# Shaping an antibody against a bacterial GCN5-related N-acetyltransferase

A methionine, its flexible sulfur-containing side chain set on a helix between acidic stretches, was the most distinctive residue of the site. It belonged to a bacterial GCN5-related N-acetyltransferase, the target of an antibody Fv made of heavy-chain and light-chain variable domains. All structures and effects on binding described here came from computational prediction, and none from an experiment.

Target sequence: MYIRIAIDDDLNALATLFDEYRMCLGRESNLKDCKAFIQARLFENDSVIFLAFKSDVPVGFIQLFPSYSTILLKPLWYFDDLFVLEDYRGSGIATALVAKAKELADEAQVVAVRRDNIEGEGFLLI

Starting antibody: VH: QVQLVQSGAEVKKPGASVKVSCKASGYTFTHHIMNWVRQAPGQGLEWMGNIWPGNGKTNYNEKFKNRVTMTRDTSTSTVYMELSSLRSEDTAVYYCARELLYGYLYWGQGTLVTVSS VL: DIVMTQSPDSLAVSLGERATINCKSSQSPDDDDDDDLFYTWYQQKPGQPPKLLIYWASSRFSGVPDRFSGSGSGTDFTLTISSLQAEDVAVYYCQNNLNHIATFGGGTKVEIK

Folding the sequences together gives this model.
């Protein structure tokens, strides 16, 4: 298993995983709109996405947005979406994705944030 | 462990109907599209249709559109394929297959349906 | 409706030699960059259901040996077995799954010469 930042060449992997994520949340399959959405995010560089692979299969992602904390008077990374393909859950992939997000927050001198309303599992602040 | 377990072999006469079941386990049944594929003896794979178990939506191959019905029972995590007005050409192994990454990763064991007079 | 034309129908290859299977889609691409996502290669041995080898035209699925590779774009796709092994004797199928509407190629029987 390895994790890296997603790049433009990862459009197909991300679109497919986003489509799966949305279907698990009760939305109909819409690969075309998933592609367009991700293409815009990669072009604008307005989020950071880590992509997880197991045996070269793309199996999950975490998406972070730059944000701010008025209480801490600091910029921070906001965790909005975390997803692992159902068939690959229970092997530590989600934990590894969160660990990559924590590394980014530490390197950028940004305090990590927990998102309370993330569907599925809750996160704890780093 | 994802498992797809199909009902047993069937022998039918021309003009009858057959209903094949596929019981899913090891995953969230309503989150994944289920496909039906058949294979006549010595022949290739033929897609018959699919069902989204979450809302019951179906897509049918036009070849079968007037003879096939696909349903599901979410309480038993089971999909069904019913083929009516059977002909000898319908003799085949019938597979259910669960979609992942636009491919069929998980397949049932197959159900042989024999149509003979 | 998409038609998948697979060639050859059968192929005899010596152990350790290269096997090449071609698949052509009847669809004229409106967007060539999108077609790769819908292409899958399967291996099927007698009495077994098909086994997924390659997804997204060129990505090897987990546990598939390195000698299997997929390539192609647009309407022309290829499965290559770089060094045929005895256990690779099977029938191989390509598939298009655009909008979850699947079409299979006619199959290619690969045998050892």
């Amino acid at each position: 298993m390895y994790i890296r930042i997603a790049i433009d060449d990862d459009l197909n992997a991300l679109a497919t995983l986003f489509d799966e994520y949305r279907m698990c949340l009760g939305r109909e399959s819409n690969l075309k709109d998933c592609k367009a959405f991700i293409q815009a995010r990669l072009f604008e560089n307005d989020s950071v996405i880590f992509l997880a692979f197991k045996s070269d299969v793309p199996v999950g992602f975490i998406q972070l947005f730059p944000s701010y904390s008025t209480i801490l008077l600091k910029p921070l990374w906001y965790f909005d979406d975390l997803f692992v393909l159902e068939d690959y859950r229970g092997s530590g992939i989600a934990t590894a994705l969160v660990a990559k997000a924590k590394e980014l927050a530490d390197e950028a001198q940004v305090v990590a944030v927990r998102r309370d309303n993330i569907e599925g599992e809750g996160f704890l602040l780093i | 462990q994802v498992q797809l377990v199909q009902s047993g072999a069937e022998v039918k006469k021309p003009g009858a109907s057959v209903k094949v079941s596929c019981k899913a386990s090891g995953y969230t049944f309503t989150h994944h599209i289920m496909n039906w594929v058949r294979q006549a003896p010595g022949q290739g794979l033929e897609w018959m249709g699919n069902i989204w178990p979450g809302n019951g939506k179906t897509n049918y191959n036009e070849k079968f559109k007037n003879r096939v019905t696909m349903t599901r029972d979410t309480s038993t995590s089971t999909v069904y394929m019913e083929l009516s007005s059977l002909r000898s050409e319908d003799t085949a192994v019938y597979y259910c297959a669960r979609e992942l990454l636009y491919g069929y990763l998980y397949w049932g064991q197959g159900t042989l349906v024999t149509v003979s007079s | 409706d998409i038609v998948m034309t697979q060639s050859p129908d059968s192929l005899a290859v010596s152990l350790g030699e290269r096997a090449t299977i071609n698949c052509k889609s009847s669809q004229s691409p409106d967007d060539d960059d999108d077609d790769d996502l819908f292409y899958t290669w399967y291996q099927q041995k007698p009495g077994q259901p098909p086994k997924l080898l390659i997804y997204w035209a060129s990505s090897r699925f987990s546990g598939v040996p390195d000698r299997f590779s997929g390539s192609g774009s647009g309407t022309d796709f290829t499965l290559t077995i770089s060094s045929l092994q005895a256990e690779d004797v099977a029938v191989y199928y390509c598939q298009n799954n655009l909008n979850h509407i699947a079409t299979f190629g006619g199959g290619t029987k690969v045998e050892i010469k």

Residues were numbered sequentially along each chain, without an antibody numbering scheme. In the starting model, the target's Met23 lay against heavy-chain Trp52. The heavy chain also engaged the acidic target residues Asp19, Glu28, Glu86 and Asp87, while the light chain covered a helical surface around Leu31 and the strand residues Val57 and Pro58. Each mutant was built from, and compared with, the best design up to that point, called the template.

## Light-chain Phe38 to Tyr and Tyr55 to Gly

With light-chain Phe38 changed to Tyr and Tyr55 to Gly, predicted affinity fell sharply, and the antibody could no longer be placed reliably. Phe38, in CDR-L1, had rested against the target's Leu31, while the framework residue Tyr55 had only grazed the target's Asp56, Val57 and Pro58. A hydroxyl beside a leucine may have been unwelcome, or glycine may have left a cavity, but the pair could not be separated.

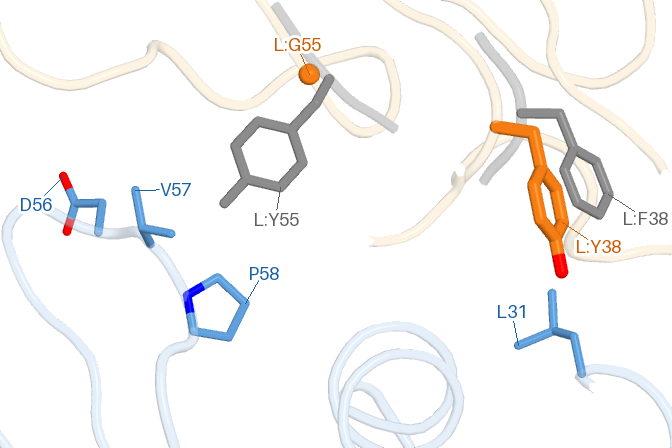
Light-chain Phe38 to Tyr and Tyr55 to Gly are overlaid on the template's pose, with old side chains gray, new ones orange, and target Leu31, Asp56, Val57 and Pro58 blue. Throughout, dashed lines are the polar contacts of just the one model drawn; some don't hold up in repeat predictions, and the text doesn't count them.

## Heavy-chain His31 to Trp and light-chain Ser62 to Gln

Changing heavy-chain His31 to Trp and light-chain Ser62 to Gln made predicted binding stronger. In CDR-H1, His31 had touched the target's Cys24 and hydrogen-bonded to its backbone. The larger indole lay against Cys24 and extended to the target's Glu86 and Arg89. In CDR-L2, Ser62 had only brushed the target's Ser55 and Val57, whereas the longer glutamine reached a hydrogen bond with its Tyr88.

Light-chain Asp34 lost its close contact with the target's Lys35. Either change could have supplied the net gain, and both entered the template.

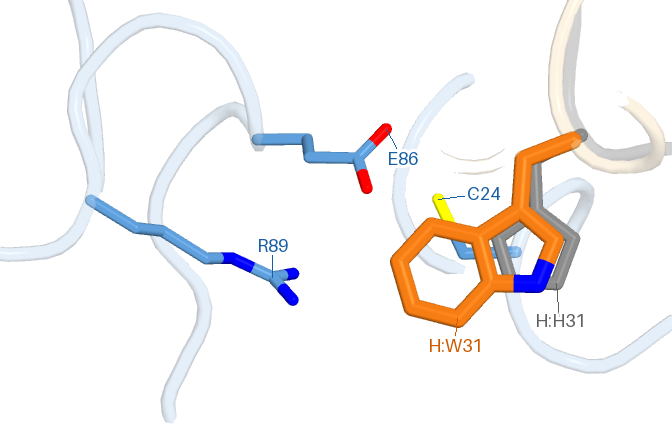
Heavy-chain His31 to Trp is shown with target Cys24, Glu86 and Arg89.

## Light-chain Asp32 to Tyr

The mutant carrying light-chain Asp32 to Tyr was predicted to bind more weakly. This aspartate, part of an acidic run in CDR-L1, had formed a salt bridge with the target's Lys32. Tyrosine lay against the target's Lys32 and Lys35 but offered no complementary charge, and the added surface apparently did not repay the lost ion pair.

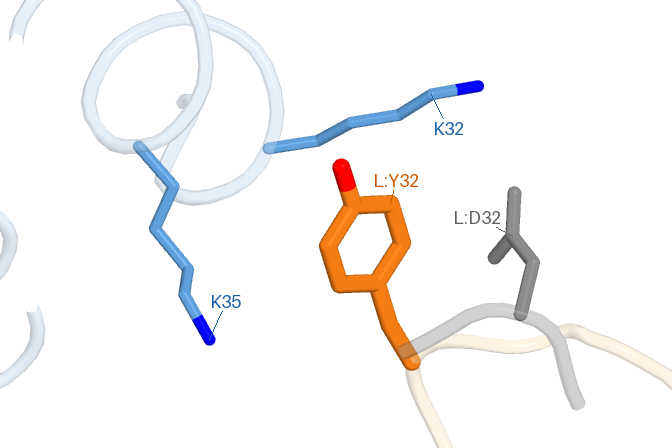
Light-chain Asp32 to Tyr is shown with target Lys32 and Lys35, the old binder overlaid on the new pose.

## Heavy-chain Tyr106 to Trp and light-chain Asp32 to Tyr

When heavy-chain Tyr106 to Trp accompanied light-chain Asp32 to Tyr, predicted affinity dropped steeply and no dependable complex emerged. Tyr106, in CDR-H3, had lain against the target's Asp87 and hydrogen-bonded to it. Since the light-chain change alone had done less harm, tryptophan probably added to the damage, perhaps because its wider ring could not put a donor where the hydroxyl had been.

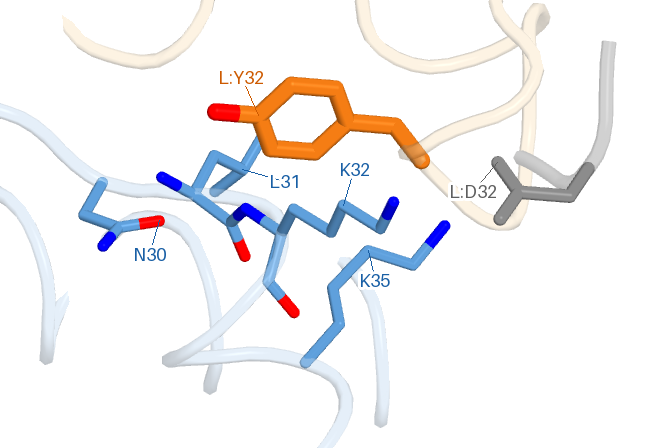
Light-chain Asp32 to Tyr is overlaid on the template's pose near target Asn30, Leu31, Lys32 and Lys35.

## Light-chain Tyr55 to Val

Light-chain Tyr55 to Val left predicted affinity essentially unchanged. Of the tyrosine's glancing contacts, valine kept only the one with the target's Val57. Elsewhere, heavy-chain Leu101 gained a backbone hydrogen bond to the target's Glu20 and contact with Leu85, and light-chain Ser59 bonded to the backbone of the target's Asp56. Against this, heavy-chain Trp31 lost the target's Arg89, and light-chain Gln62 lost its bond to Tyr88.

A smaller nonpolar side chain thus seemed sufficient here. With no net gain, the template kept its tyrosine.

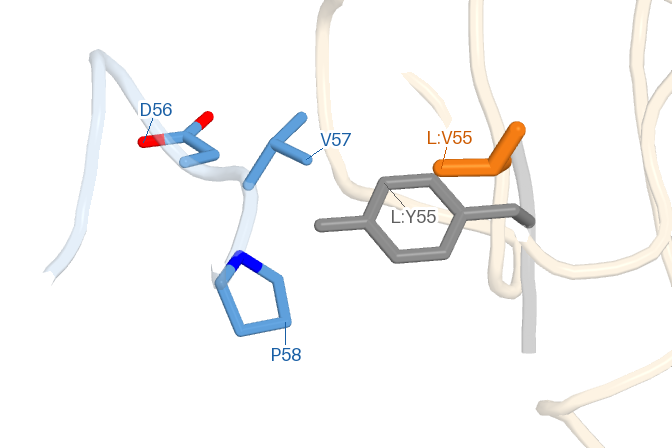
Light-chain Tyr55 to Val is shown with target Asp56, Val57 and Pro58.

## Light-chain Tyr55 to Glu

Predicted binding was much weaker with light-chain Tyr55 changed to Glu, and the model found no convincing placement. Glutamate would have brought a negative charge near the target's Asp56 and the nonpolar Val57 and Pro58. Given that valine was tolerated, the charge was a likelier problem than the missing ring.

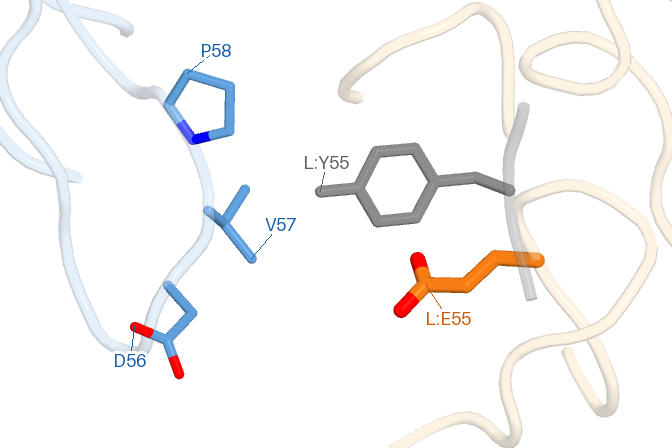
Light-chain Tyr55 to Glu is shown beside target Asp56, Val57 and Pro58.

## Light-chain Gln62 to Val

Replacing light-chain Gln62 with Val caused a large fall in predicted affinity, leaving the binding mode uncertain. Short, branched valine could not reproduce the glutamine's hydrogen bond to the target's Tyr88. That bond was probably not the whole explanation, because the Val55 mutant had lost it at no net cost and the starting serine had never made it. Valine may also have suited this part of the loop poorly.

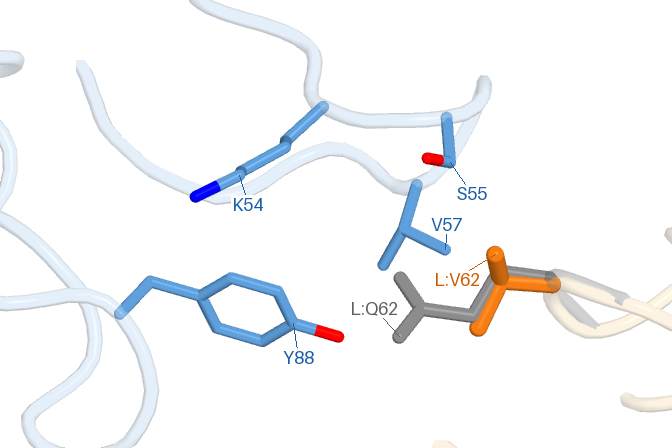
Light-chain Gln62 to Val is overlaid on the template's pose near target Lys54, Ser55, Val57 and Tyr88.

## Heavy-chain Trp52 to Ile

With heavy-chain Trp52 changed to Ile, the antibody was predicted to bind far more weakly and had no well-defined position on the target. The CDR-H2 indole had given the target's Met23 a broad, polarizable face, a common partner for methionine sulfur. Isoleucine was hydrophobic too, so the result suggested that size or aromatic shape mattered.

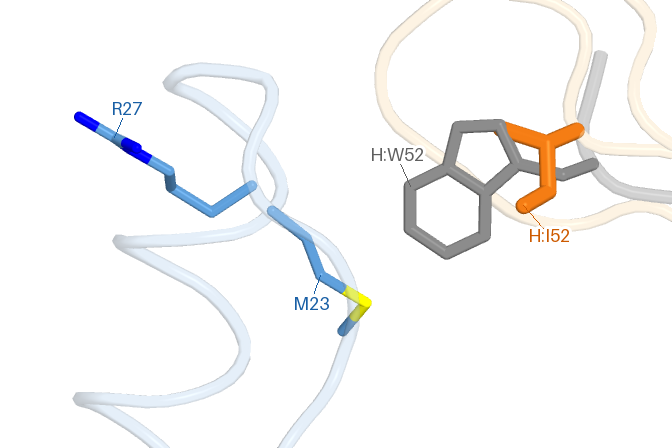
Heavy-chain Trp52 to Ile is shown with target Met23 and Arg27.

## Heavy-chain Tyr106 to Asn

Heavy-chain Tyr106 to Asn lowered predicted affinity greatly, and no trustworthy complex was obtained. Asparagine can donate hydrogen bonds, but it was probably too short to replace the hydroxyl at the target's Asp87, and it had no ring to lay against that residue.

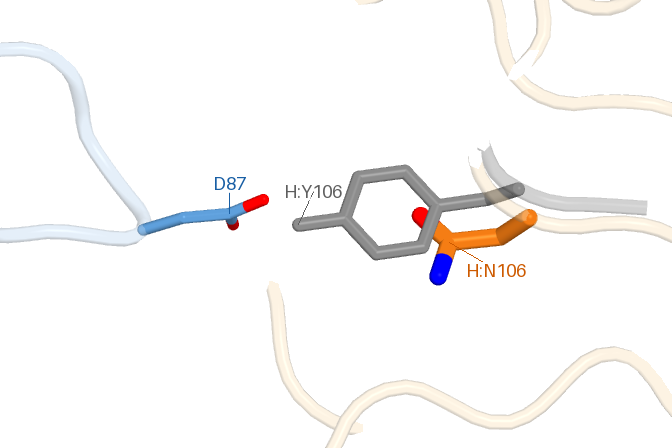
Heavy-chain Tyr106 to Asn is shown with target Asp87.

## Light-chain Leu37 to Gln

Predicted affinity rose when light-chain Leu37 became Gln. This CDR-L1 leucine had touched the target's Asn12, Leu31 and Lys35. Glutamine made no persistent contact with the target, although the neighbouring light-chain Phe38 now reached Asn12.

The contacts did not readily explain the gain. Possibly an amide was more comfortable in these partly polar surroundings, or allowed its neighbour to settle better. Gln37 was carried into the template.

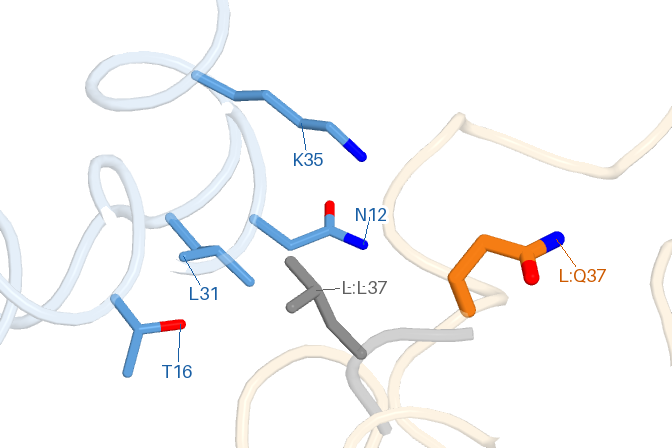
Light-chain Leu37 to Gln is shown with target Asn12, Thr16, Leu31 and Lys35.

## Heavy-chain Tyr102 to Asp

Changing heavy-chain Tyr102 to Asp weakened predicted binding severely, and the antibody lost any reliable placement. This CDR-H3 tyrosine had lain against the target's Thr16 and Leu31 while hydrogen-bonding to Asp19 and Ser29. Aspartate removed the ring and would have put a negative charge near the target's Asp19, either of which could have been costly.

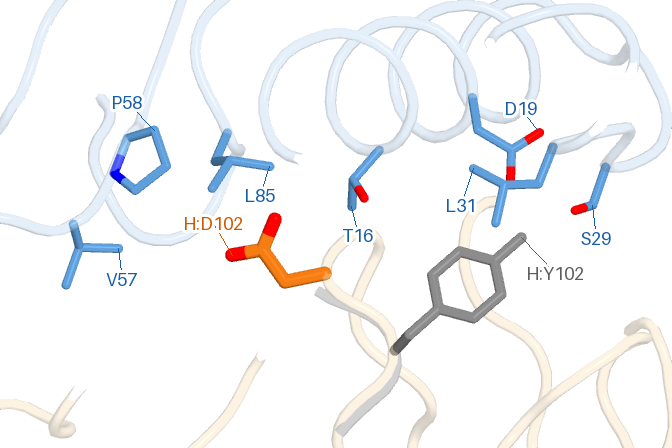
Heavy-chain Tyr102 to Asp is overlaid on the template's pose among target residues including Thr16, Asp19, Ser29 and Leu31.

## Heavy-chain Trp31 to Asp and light-chain Trp56 to Val

The mutant combining heavy-chain Trp31 to Asp with light-chain Trp56 to Val was predicted to bind much more weakly, with no credible binding mode. Trp31 had covered the target's Cys24, Glu86 and Arg89, and Trp56, in CDR-L2, had spanned its Asn12, Ala13, Thr16 and Pro58. Both replacements gave up broad surfaces, and aspartate may also have repelled Glu86. Neither change could be blamed alone.

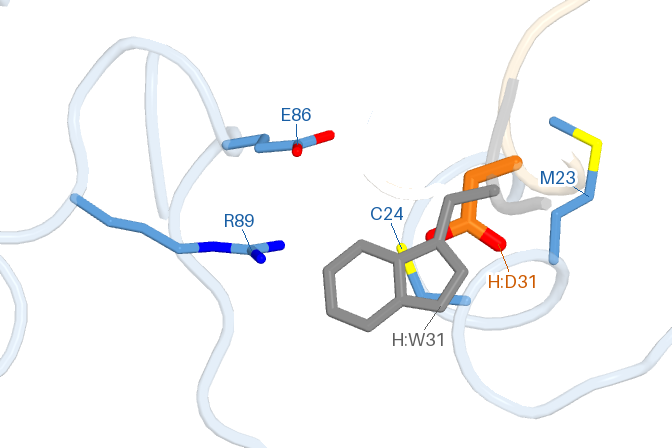
Heavy-chain Trp31 to Asp is shown with target Met23, Cys24, Glu86 and Arg89.

## Heavy-chain Tyr106 to Leu and light-chain Asp35 to Thr

Heavy-chain Tyr106 to Leu, made together with light-chain Asp35 to Thr, sent predicted affinity far down and left the complex unresolved. Leucine could not hydrogen-bond to the target's Asp87. Threonine removed a CDR-L1 charge that had only skimmed the target's Lys35. The effects were not isolated, but the result agreed with the other replacements of Tyr106 in suggesting a need for both ring and hydroxyl.

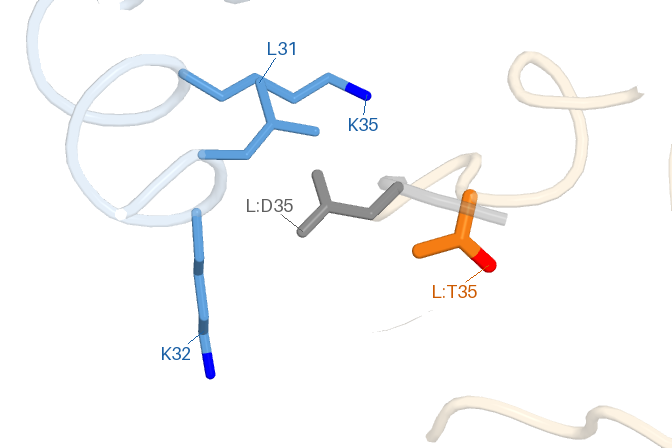
Light-chain Asp35 to Thr is overlaid on the template's pose near target Leu31, Lys32 and Lys35.

## Heavy-chain Tyr102 to Leu

Predicted binding was far weaker after heavy-chain Tyr102 was changed to Leu, and the model could not settle on a placement. Leucine might have offered nonpolar contact to the target's Thr16 and Leu31, but no hydrogen bonds to Asp19 or Ser29. Since both aspartate and leucine fared badly, charge repulsion could not be the only issue, and the position appeared to need tyrosine's combination of a flat ring and a polar tip.

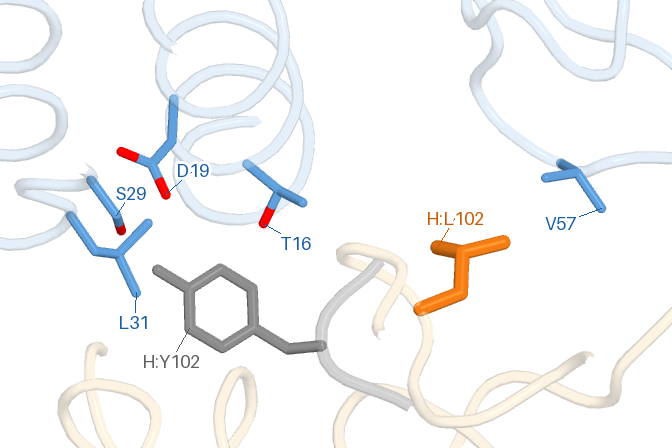
Heavy-chain Tyr102 to Leu is overlaid on the template's pose near target Thr16, Asp19, Ser29, Leu31 and Val57.

## Heavy-chain Tyr27 to Phe and Leu101 to Val

Predicted affinity fell with heavy-chain Tyr27 changed to Phe and Leu101 to Val. At position 27 in CDR-H1, either ring only grazed the target's Glu86. In CDR-H3, Leu101 had touched the target's Leu85, and valine added Thr16 and Glu20.

The neighbours shifted, however. Heavy-chain Leu100 lost the target's Leu85, and heavy-chain Tyr102 gained Val57 and Leu85 while giving up Thr16 and its hydrogen bond to Asp19. That rearrangement plausibly outweighed the new contacts, although neither change was tested alone.

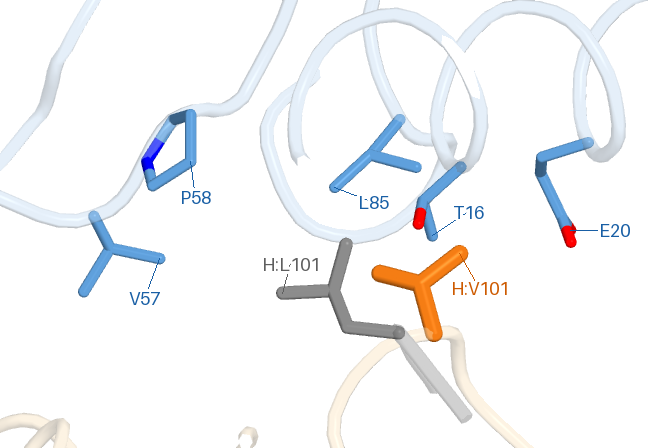
Heavy-chain Leu101 to Val is shown with target Thr16, Glu20, Val57, Pro58 and Leu85.

## Heavy-chain Gly103 to Ala

The heavy-chain Gly103 to Ala mutant was predicted to bind more tightly, and it became the template. Neither residue made lasting contact with the target. Nearby, heavy-chain Leu101 gained a backbone hydrogen bond to the target's Glu20, while light-chain Phe38 and Trp56 lost contact with Asn12, and light-chain His100 no longer rested against Ser29.

Alanine allows fewer backbone conformations than glycine, so it may have steadied CDR-H3 in a useful shape. The contacts alone did not establish this.

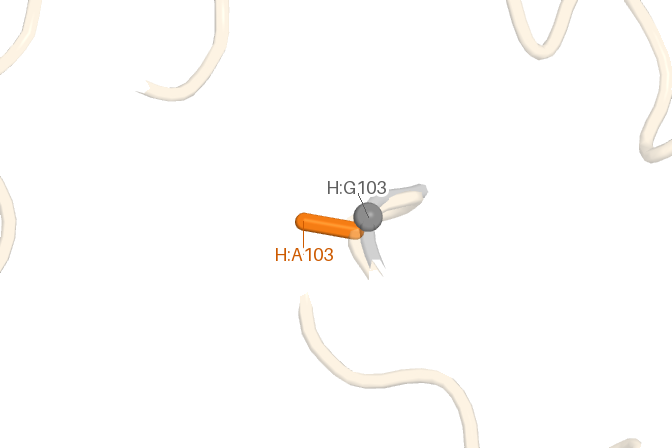
Heavy-chain Gly103 to Ala is shown with no target residue near enough to be drawn.

## The resulting antibody

The best design overall carried heavy-chain His31 to Trp and Gly103 to Ala, with light-chain Leu37 to Gln and Ser62 to Gln.

Final antibody: VH: QVQLVQSGAEVKKPGASVKVSCKASGYTFTWHIMNWVRQAPGQGLEWMGNIWPGNGKTNYNEKFKNRVTMTRDTSTSTVYMELSSLRSEDTAVYYCARELLYAYLYWGQGTLVTVSS VL: DIVMTQSPDSLAVSLGERATINCKSSQSPDDDDDDDQFYTWYQQKPGQPPKLLIYWASSRFQGVPDRFSGSGSGTDFTLTISSLQAEDVAVYYCQNNLNHIATFGGGTKVEIK

Its predicted binding was much stronger than that of the starting antibody, although the modelled interface was only moderately certain. In this model, light-chain Gln37 touched the target's Asn12, and light-chain Asp35 formed a salt bridge with the target's Lys35.

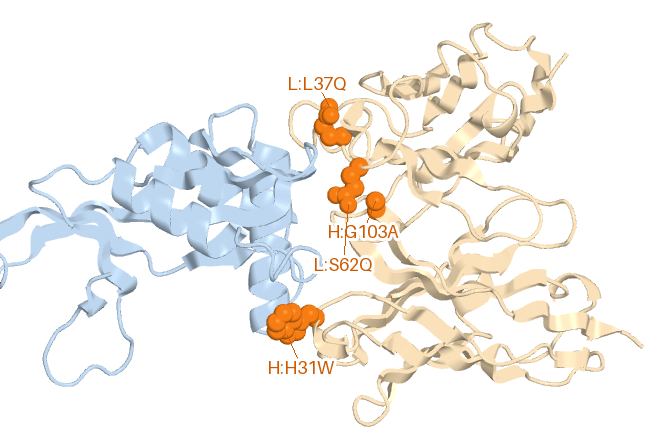
The whole final complex is shown with the target pale blue, the antibody pale orange, and side chains that differ from the start as orange spheres.

## What the predictions favored at this site

The predictions favored aromatic side chains at the main heavy-chain contacts: Trp52 against the target's Met23, Tyr102 among its Thr16, Asp19, Ser29 and Leu31, and Tyr106 at its Asp87. Heavy-chain Trp31 and light-chain Trp56 supplied further broad surfaces, though they were changed only in pairs. Heavy-chain Thr28, His32, Lys57 and Arg98 met the target's acidic loops with hydrogen bonds and salt bridges, but were never varied.

Around these, the models preferred glutamine at light-chain 37 and 62, aspartate at light-chain 32 facing the target's lysines, tyrosine or valine at light-chain 55, and alanine at heavy-chain 103. They argued against placing negative charges near the target's Asp19 or Asp56, swapping the central rings for smaller side chains, and adding contacts at the expense of a salt bridge or the position of heavy-chain Tyr102.